# Reshaping a minibinder against FliW

The target is the flagellar assembly protein FliW from Micrococcaceae.

Target sequence: MSRKLIPSSALPGFPQAQTLELCAVDGAPGLFALSSPEAPSLRWFVLETAVHLPHYTPQFSEDHLAAVGRPAQNARLVLAVVNTADQRPSANLFAPLLVNDDTGQCAQVLLESQDWPLRHDLSA

Starting minibinder: MEEEIGRYRVRVREISEEELKRLKEEAGGNPFYPFEAIPDPDDPYIYKGFLFHKGKYYLIQIEVLDEDEEIDVFDVQDVLARIVYKYFFGFNQ

Folding the sequences together gives this model.
Amino acid sequence: MSRKLIPSSALPGFPQAQTLELCAVDGAPGLFALSSPEAPSLRWFVLETAVHLPHYTPQFSEDHLAAVGRPAQNARLVLAVVNTADQRPSANLFAPLLVNDDTGQCAQVLLESQDWPLRHDLSA
Amino acid sequence: MEEEIGRYRVRVREISEEELKRLKEEAGGNPFYPFEAIPDPDDPYIYKGFLFHKGKYYLIQIEVLDEDEEIDVFDVQDVLARIVYKYFFGFNQ
Repeated sequence: MSRKLIPSSALPGFPQAQTLELCAVDGAPGLFALSSPEAPSLRWFVLETAVHLPHYTPQFSEDHLAAVGRPAQNARLVLAVVNTADQRPSANLFAPLLVNDDTGQCAQVLLESQDWPLRHDLSA
Repeated sequence: MEEEIGRYRVRVREISEEELKRLKEEAGGNPFYPFEAIPDPDDPYIYKGFLFHKGKYYLIQIEVLDEDEEIDVFDVQDVLARIVYKYFFGFNQ
């Protein structure tokens, strides 16, 4: 199952992508692969933070919200990019992907001054 | 542990840091993608993922059981991601 996303500006990993595809990972609820037809060799893995990280409470500025069409709070999908550096999976809570769940518009936003970590450990 | 997922058989075993270093050197370097599955240099139907979890290193081996079909590396990567999610993430508590 997959869904189209429309980045409002170039994402660092997908600089030429006009659309992104968000695909559920079978057997891993809330884990998705993010890819683009324009860069078929590139994939990010992202986690739906509302499902998996209940204490993660990012605050979005008006500029963040305007970039994705000002979704109502119940239409905000917040995805954390998974990093596996040094064989240790972690979630980037500093720069999540903010998605307008109604339209598919998305942007990676920087949550400066909120003290969220770049590498939140995902191990048990 | 051992689990079959579709056309794949997955085995997970603990390894030493020395064994991890050797296996990564044999595979030719550092992965840039999350959940990278590295092909075995001697067997095209074996892929390897490496994980550090609670002070221990693990080798996740993925064997392709159906040799008649082309191997989709992204499918292998998704199998690796599913195993890491299921057995090593702290979400199931």

All structures and binding outcomes here are predicted by computation, and none has been measured at the bench.

## The binder's second helix and nearby loops

The first candidate combines L20P, F52H, F74Y and R82K, and is predicted to be severely damaging. In the starting binder, Phe74 rests against target Pro40, Ser41 and Arg43, while Arg82 forms a salt bridge with target Asp26. The variant has no reliable placement on FliW. Proline may disrupt the first helix, and lysine may pair less well than arginine.

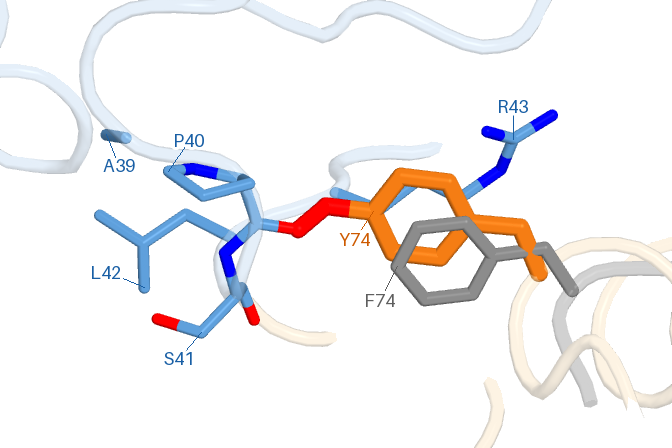
F74Y beside target Pro40, Ser41 and Arg43, with the old side chain gray, the new one orange and target residues blue. Dashes in these pictures mark polar contacts in a single prediction; a bond that most other predictions lack is treated as absent in the text.

Y33L, P34V, F35Y and R82T are also predicted to be strongly damaging. The original binder loop lays Tyr33 on target Leu42, Pro34 on target Thr84, and Phe35 among target Phe45, Val82 and Thr84. No convincing complex forms, perhaps because this loop changes just as position 82 loses its charge.

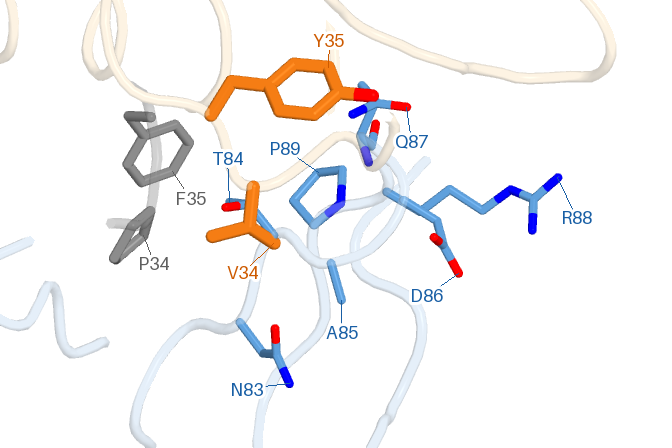
F35Y and P34V, overlaid on the earlier pose, near target Thr84, Gln87 and Pro89.

The prediction for F52Y, F74D, R82E and F91G is heavily damaging. Glutamate brings a negative charge to the position facing target Asp26, and glycine removes a ring that touched target Leu47, His52 and Leu122. Repulsion is plausible, but there is no dependable structure to show it.

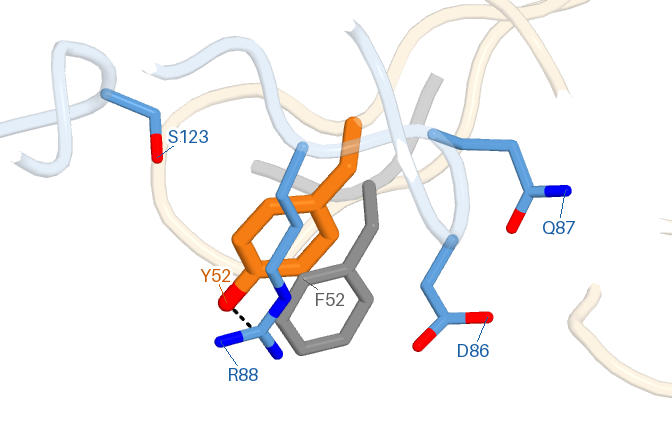
F52Y beside target Asp86, Gln87 and Arg88.

Together, L51F, F74I, R82D and F88Y are predicted to be very damaging. Aspartate again sets acid against acid, while phenylalanine may crowd the spot where binder Leu51 meets target Pro89. The binder's placement becomes uncertain.

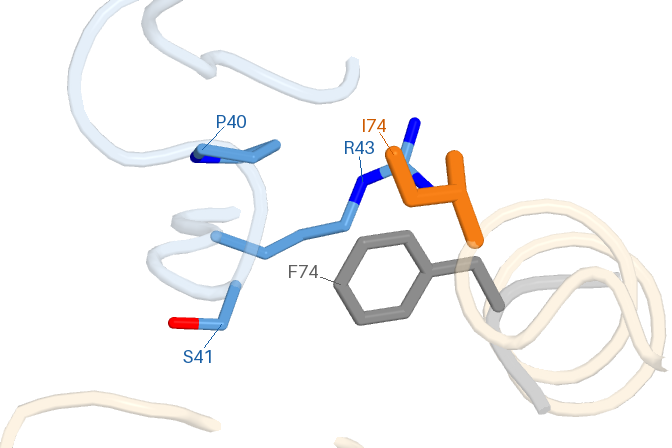
F74I near target Pro40, Ser41 and Arg43.

F35Q, R82Y and F88Y come out as severely damaging in the prediction. Polar glutamine seems a poor partner for target Phe45 and Val82, and tyrosine cannot replace binder Arg82's salt bridge. No clear binding arrangement emerges.

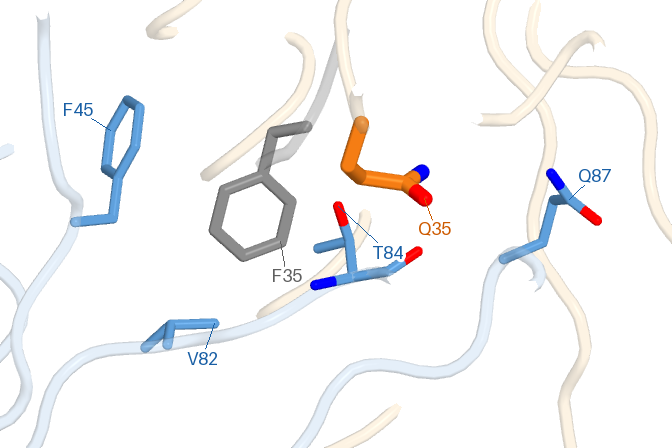
F35Q, overlaid on the earlier pose, near target Phe45, Val82 and Thr84.

## The binder's third strand and the target's charged loops

Y33M, F52A and F91Q are predicted to be tolerated, with essentially no change, so the start remains the working design. On the binder's third strand, Ala52 keeps the backbone hydrogen bond to target Gln87 and still touches target Arg88. A bond between backbones needs no aromatic ring.

Binder Met33 only grazes FliW, Gln91 makes no lasting contact, and Lys54 lets go of target Ala124. New packing may compensate: binder Phe50 meets target Gln87, and binder Phe88 reaches target Pro89 and Leu122.

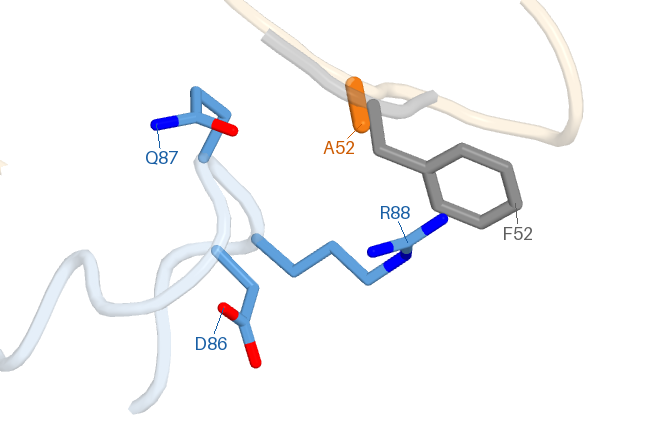
F52A beside target Asp86, Gln87 and Arg88.

A candidate with F35Y, K54R, F74K and D78S is predicted to be highly damaging. Serine removes binder Asp78's salt bridge to target Arg43, while Lys74 puts a positive charge near that same arginine. This mismatch may explain why no credible complex appears.

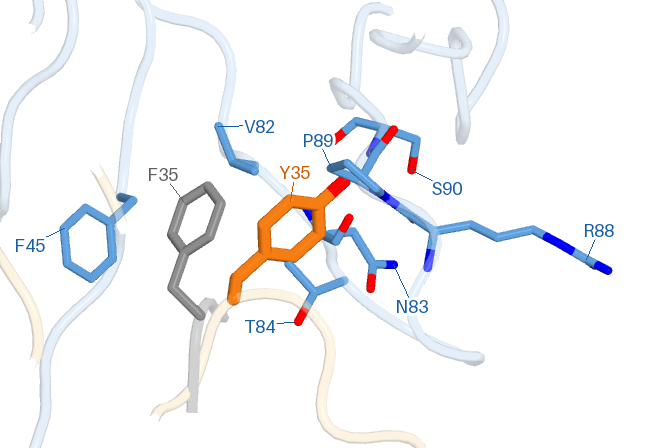
F35Y, overlaid on the earlier pose, near target Phe45, Val82 and Pro89.

L23M, F52T, F74D and K86E are predicted to be advantageous, and all four enter the working design. Asp74 gives up the ring's contacts with target Pro40 and Ser41 but forms a salt bridge with target Arg43, which binder Asp78 also engages. Thr52 retains the backbone bond to target Gln87. Neither position 23 nor 86 steadily touches FliW, before or after. The new charge pair is an appealing explanation, though it is not tested alone.

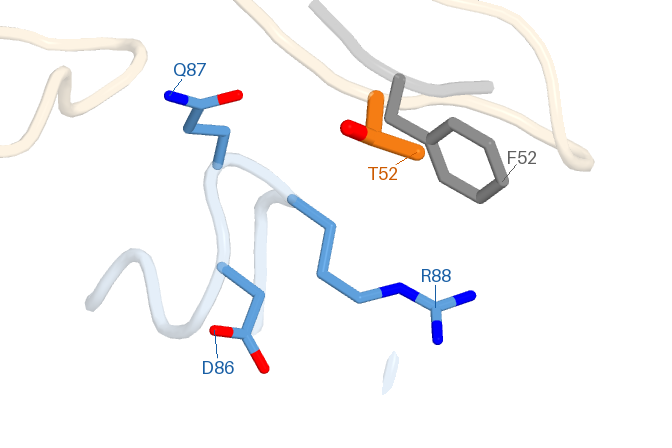
F52T beside target Asp86, Gln87 and Arg88.

Against this new working design, K54M, D74Y, F91N and Q93V are predicted to be sharply damaging. Tyrosine cannot keep the new salt bridge, and methionine lacks the amine with which binder Lys54 bonds to the backbone of target Ala124. Binder positions 91 and 93 have no steady contacts to lose in this background. The variant cannot be placed reliably.

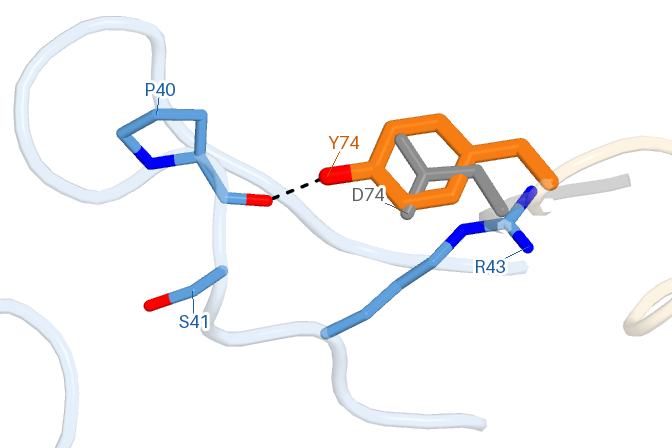
D74Y near target Pro40, Ser41 and Arg43.

For L20K, F32N and R82F, the predicted effect is again severely damaging. Binder Leu20 and Phe32 only brush target Gln87, whereas Arg82 pairs with target Asp26. Losing that pair could account for the lack of a clear complex, as could disturbing the binder's fold with two polar replacements.

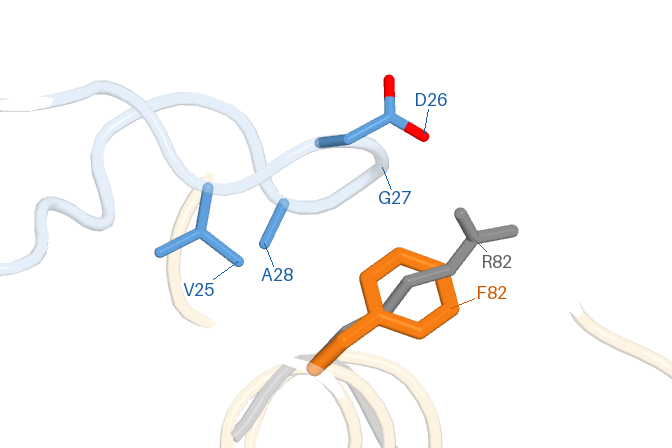
R82F, overlaid on the earlier pose, near target Asp26 and Gly27.

## The end of the second helix and the target's tail

Y33K, T52Y and F88L are predicted to be advantageous, and the working design takes on all three. Binder Phe88 had a backbone hydrogen bond with target Ala124; Leu88 instead nestles against target Pro89, Leu122 and Ser123, a largely nonpolar patch that may suit its branched shape. Tyr52 trades the backbone bond to target Gln87 for packing against target Arg88, and Lys33 keeps tyrosine's contact with target Thr84.

Binder Pro34 also gains contact with target Pro89, and binder Phe89 with target His52. Tyr52 appeared earlier in a damaging set, a reminder that a group's outcome is no verdict on each member.

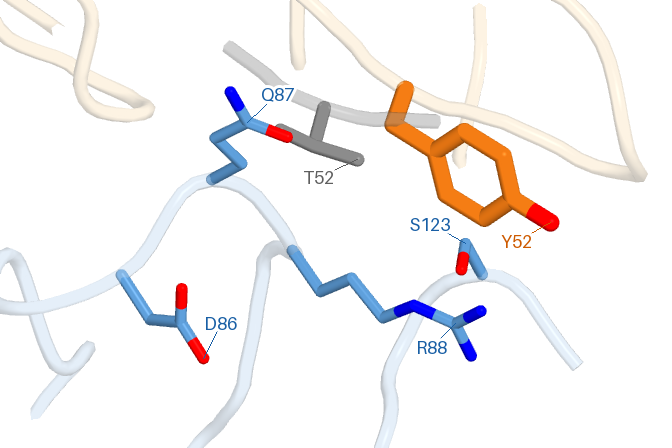
T52Y beside target Gln87, Arg88 and Ser123.

The combination H53S, Y57S, Y85Q and F89L is predicted to be strongly damaging. Binder Tyr85 lies against target Ala28, Pro29, Leu31 and His52, hydrogen bonding to that histidine and the proline's backbone. Glutamine can form hydrogen bonds but probably cannot fill the ring's space. Binder Phe89, which covers target Leu47 and His52, shrinks too, and no trustworthy arrangement remains.

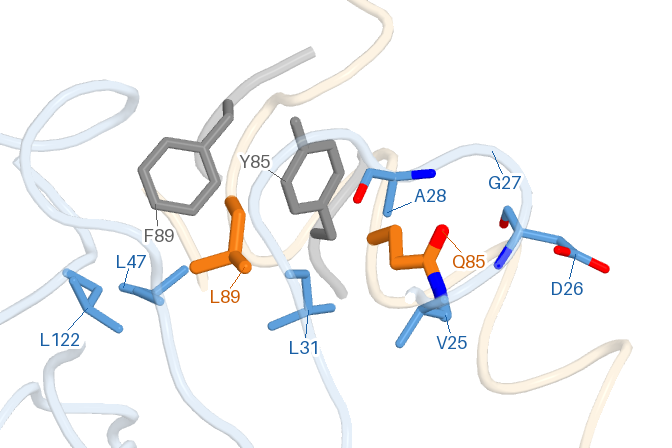
Y85Q and F89L near target Ala28, Leu31 and Leu47.

N30V, K33I and L88R make a candidate predicted to be very damaging. Val30 loses asparagine's hydrogen bond to target Gln87. Arg88 touches target Leu122 and bonds to its backbone, but gives up target Pro89 and Ser123. Those losses may outweigh the gains: Ile33 spreads across target Thr84, Ala85 and Asp86, and binder Tyr52 and Lys54 add backbone bonds. Extra hydrogen bonds do not guarantee a better design.

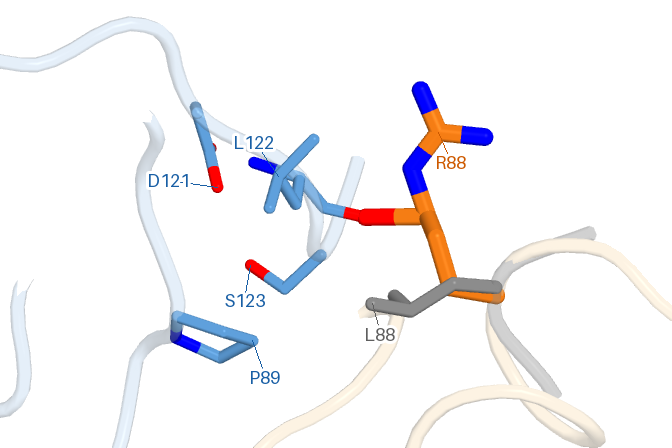
L88R beside target Pro89, Leu122 and Ser123.

With E36K, R82V and F89I, the prediction is heavily damaging. Binder Glu36 only skims target Thr84, so the likelier causes are the lost salt bridge to target Asp26 and the missing ring over target Leu47 and His52. The new contacts cannot be established.

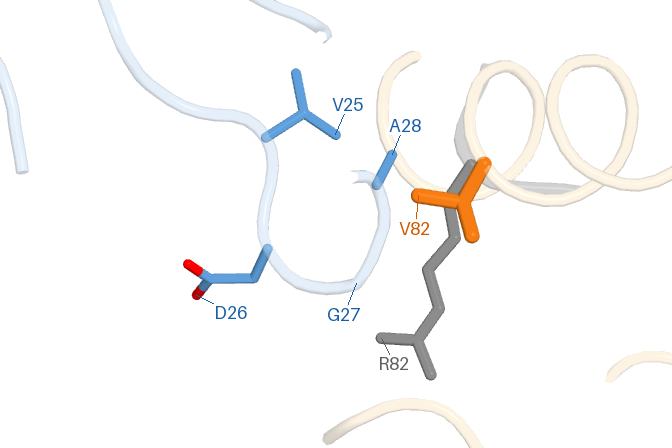
R82V near target Asp26, Gly27 and Ala28.

Y52A, D74L, L88F and F89Y are predicted to be severely damaging. Ala52 and Phe88 coexisted in the tolerated candidate, which shifts suspicion toward the other two substitutions. Leu74 cannot pair with target Arg43, and Tyr89's hydroxyl may fit poorly beside target Leu47. The complex is too uncertain to check either idea.

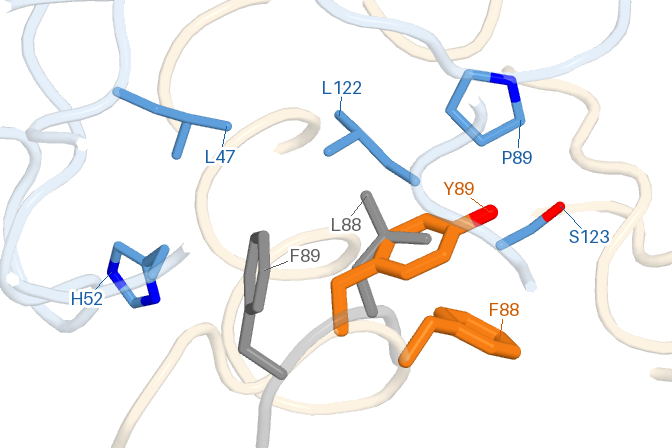
F89Y and L88F, overlaid on the earlier pose, near target Leu47, His52 and Leu122.

## Along the face of the second helix

A81M, R82S, L88I and F89N together are predicted to be highly damaging. Little Ala81 sits against target Phe45, where methionine may not fit. The same helix loses its bridge to target Asp26 and its ring at position 89, and the binder finds no definite position.

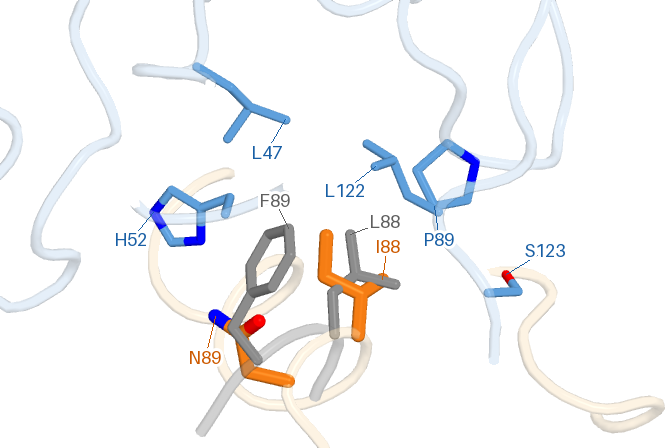
L88I and F89N near target Leu47, His52, Pro89 and Leu122.

The predicted result of L20Y, Y52I, R82G and L88R is strongly damaging. Glycine removes the bridge to target Asp26 and tends to loosen helices, while arginine brings charge to the patch that binder Leu88 occupied. No reliable structure separates these effects.

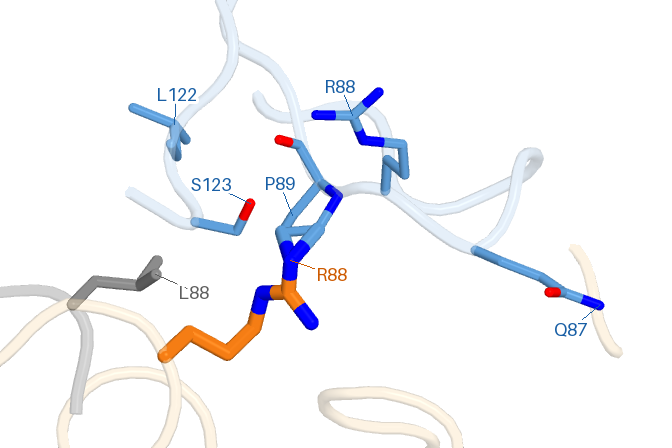
L88R near target Pro89, Leu122 and Ser123.

N30H, E36S and R82N are predicted to be sharply damaging. His30 loses the hydrogen bond to target Gln87, and Ser36 has no steady contact. Asn82 still reaches target Asp26, but through a hydrogen bond to its backbone. A neutral bond may be a poor replacement for the salt bridge, although the loss at position 30 could matter too.

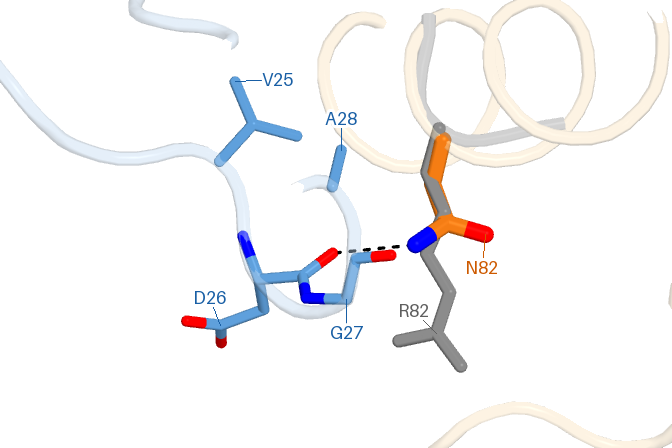
R82N beside target Asp26, Gly27 and Ala28.

A candidate carrying E36Q, Y52E, Y85T and F89S is predicted to be severely damaging. Three aromatic side chains disappear, including both that meet target His52. Threonine and serine are probably too small and polar to cover target Leu31 and Leu47, and no convincing complex emerges.

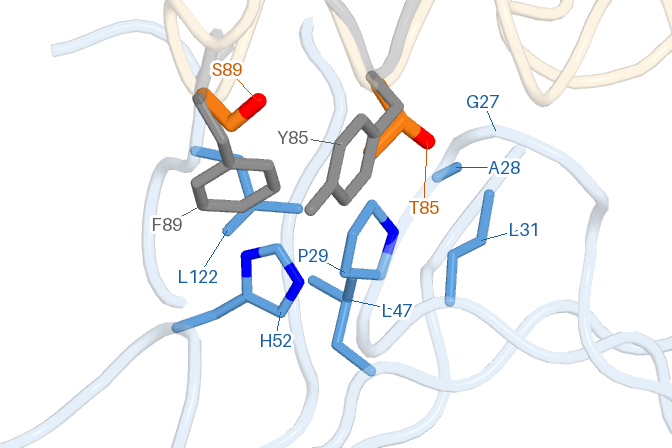
Y85T and F89S near target Pro29, Leu31, Leu47 and His52.

## The whole interface

The best design carries L23M, Y33K, F52Y, F74D, K86E and F88L. Relative to the start, this set is predicted to be strongly advantageous, and its interface is modelled with confidence.

Final minibinder: MEEEIGRYRVRVREISEEELKRMKEEAGGNPFKPFEAIPDPDDPYIYKGFLYHKGKYYLIQIEVLDEDEEIDVDDVQDVLARIVYEYLFGFNQ

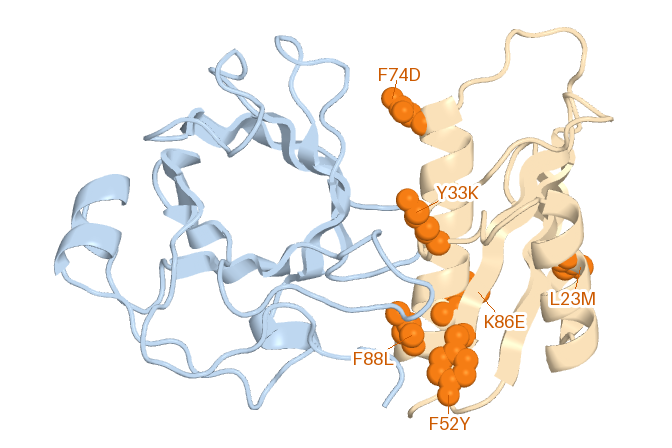
The final complex, with FliW pale blue, the binder pale orange and side chains that differ from the start as orange spheres.

The predictions favor a second helix with matched charges: Asp74 and Asp78 facing target Arg43, and Arg82 facing target Asp26. Every candidate that replaces Arg82, even with lysine, fares far worse, although each carries other substitutions too.

They also favor close packing along that helix, with small Ala81 against target Phe45, Leu88 against target Pro89 and Leu122, and aromatic Tyr85 and Phe89 around target His52. In the binder's loop, they support keeping Phe35 on target Phe45 and Val82, and Asn30 hydrogen bonded to target Gln87. Binder positions 33, 52 and 91 appear more accommodating.

The changes to avoid, judging from these grouped predictions, are like charges facing target Asp26 or Arg43, a charged side chain at binder position 88, and smaller or more polar replacements for the binder's rings at 35, 85 and 89.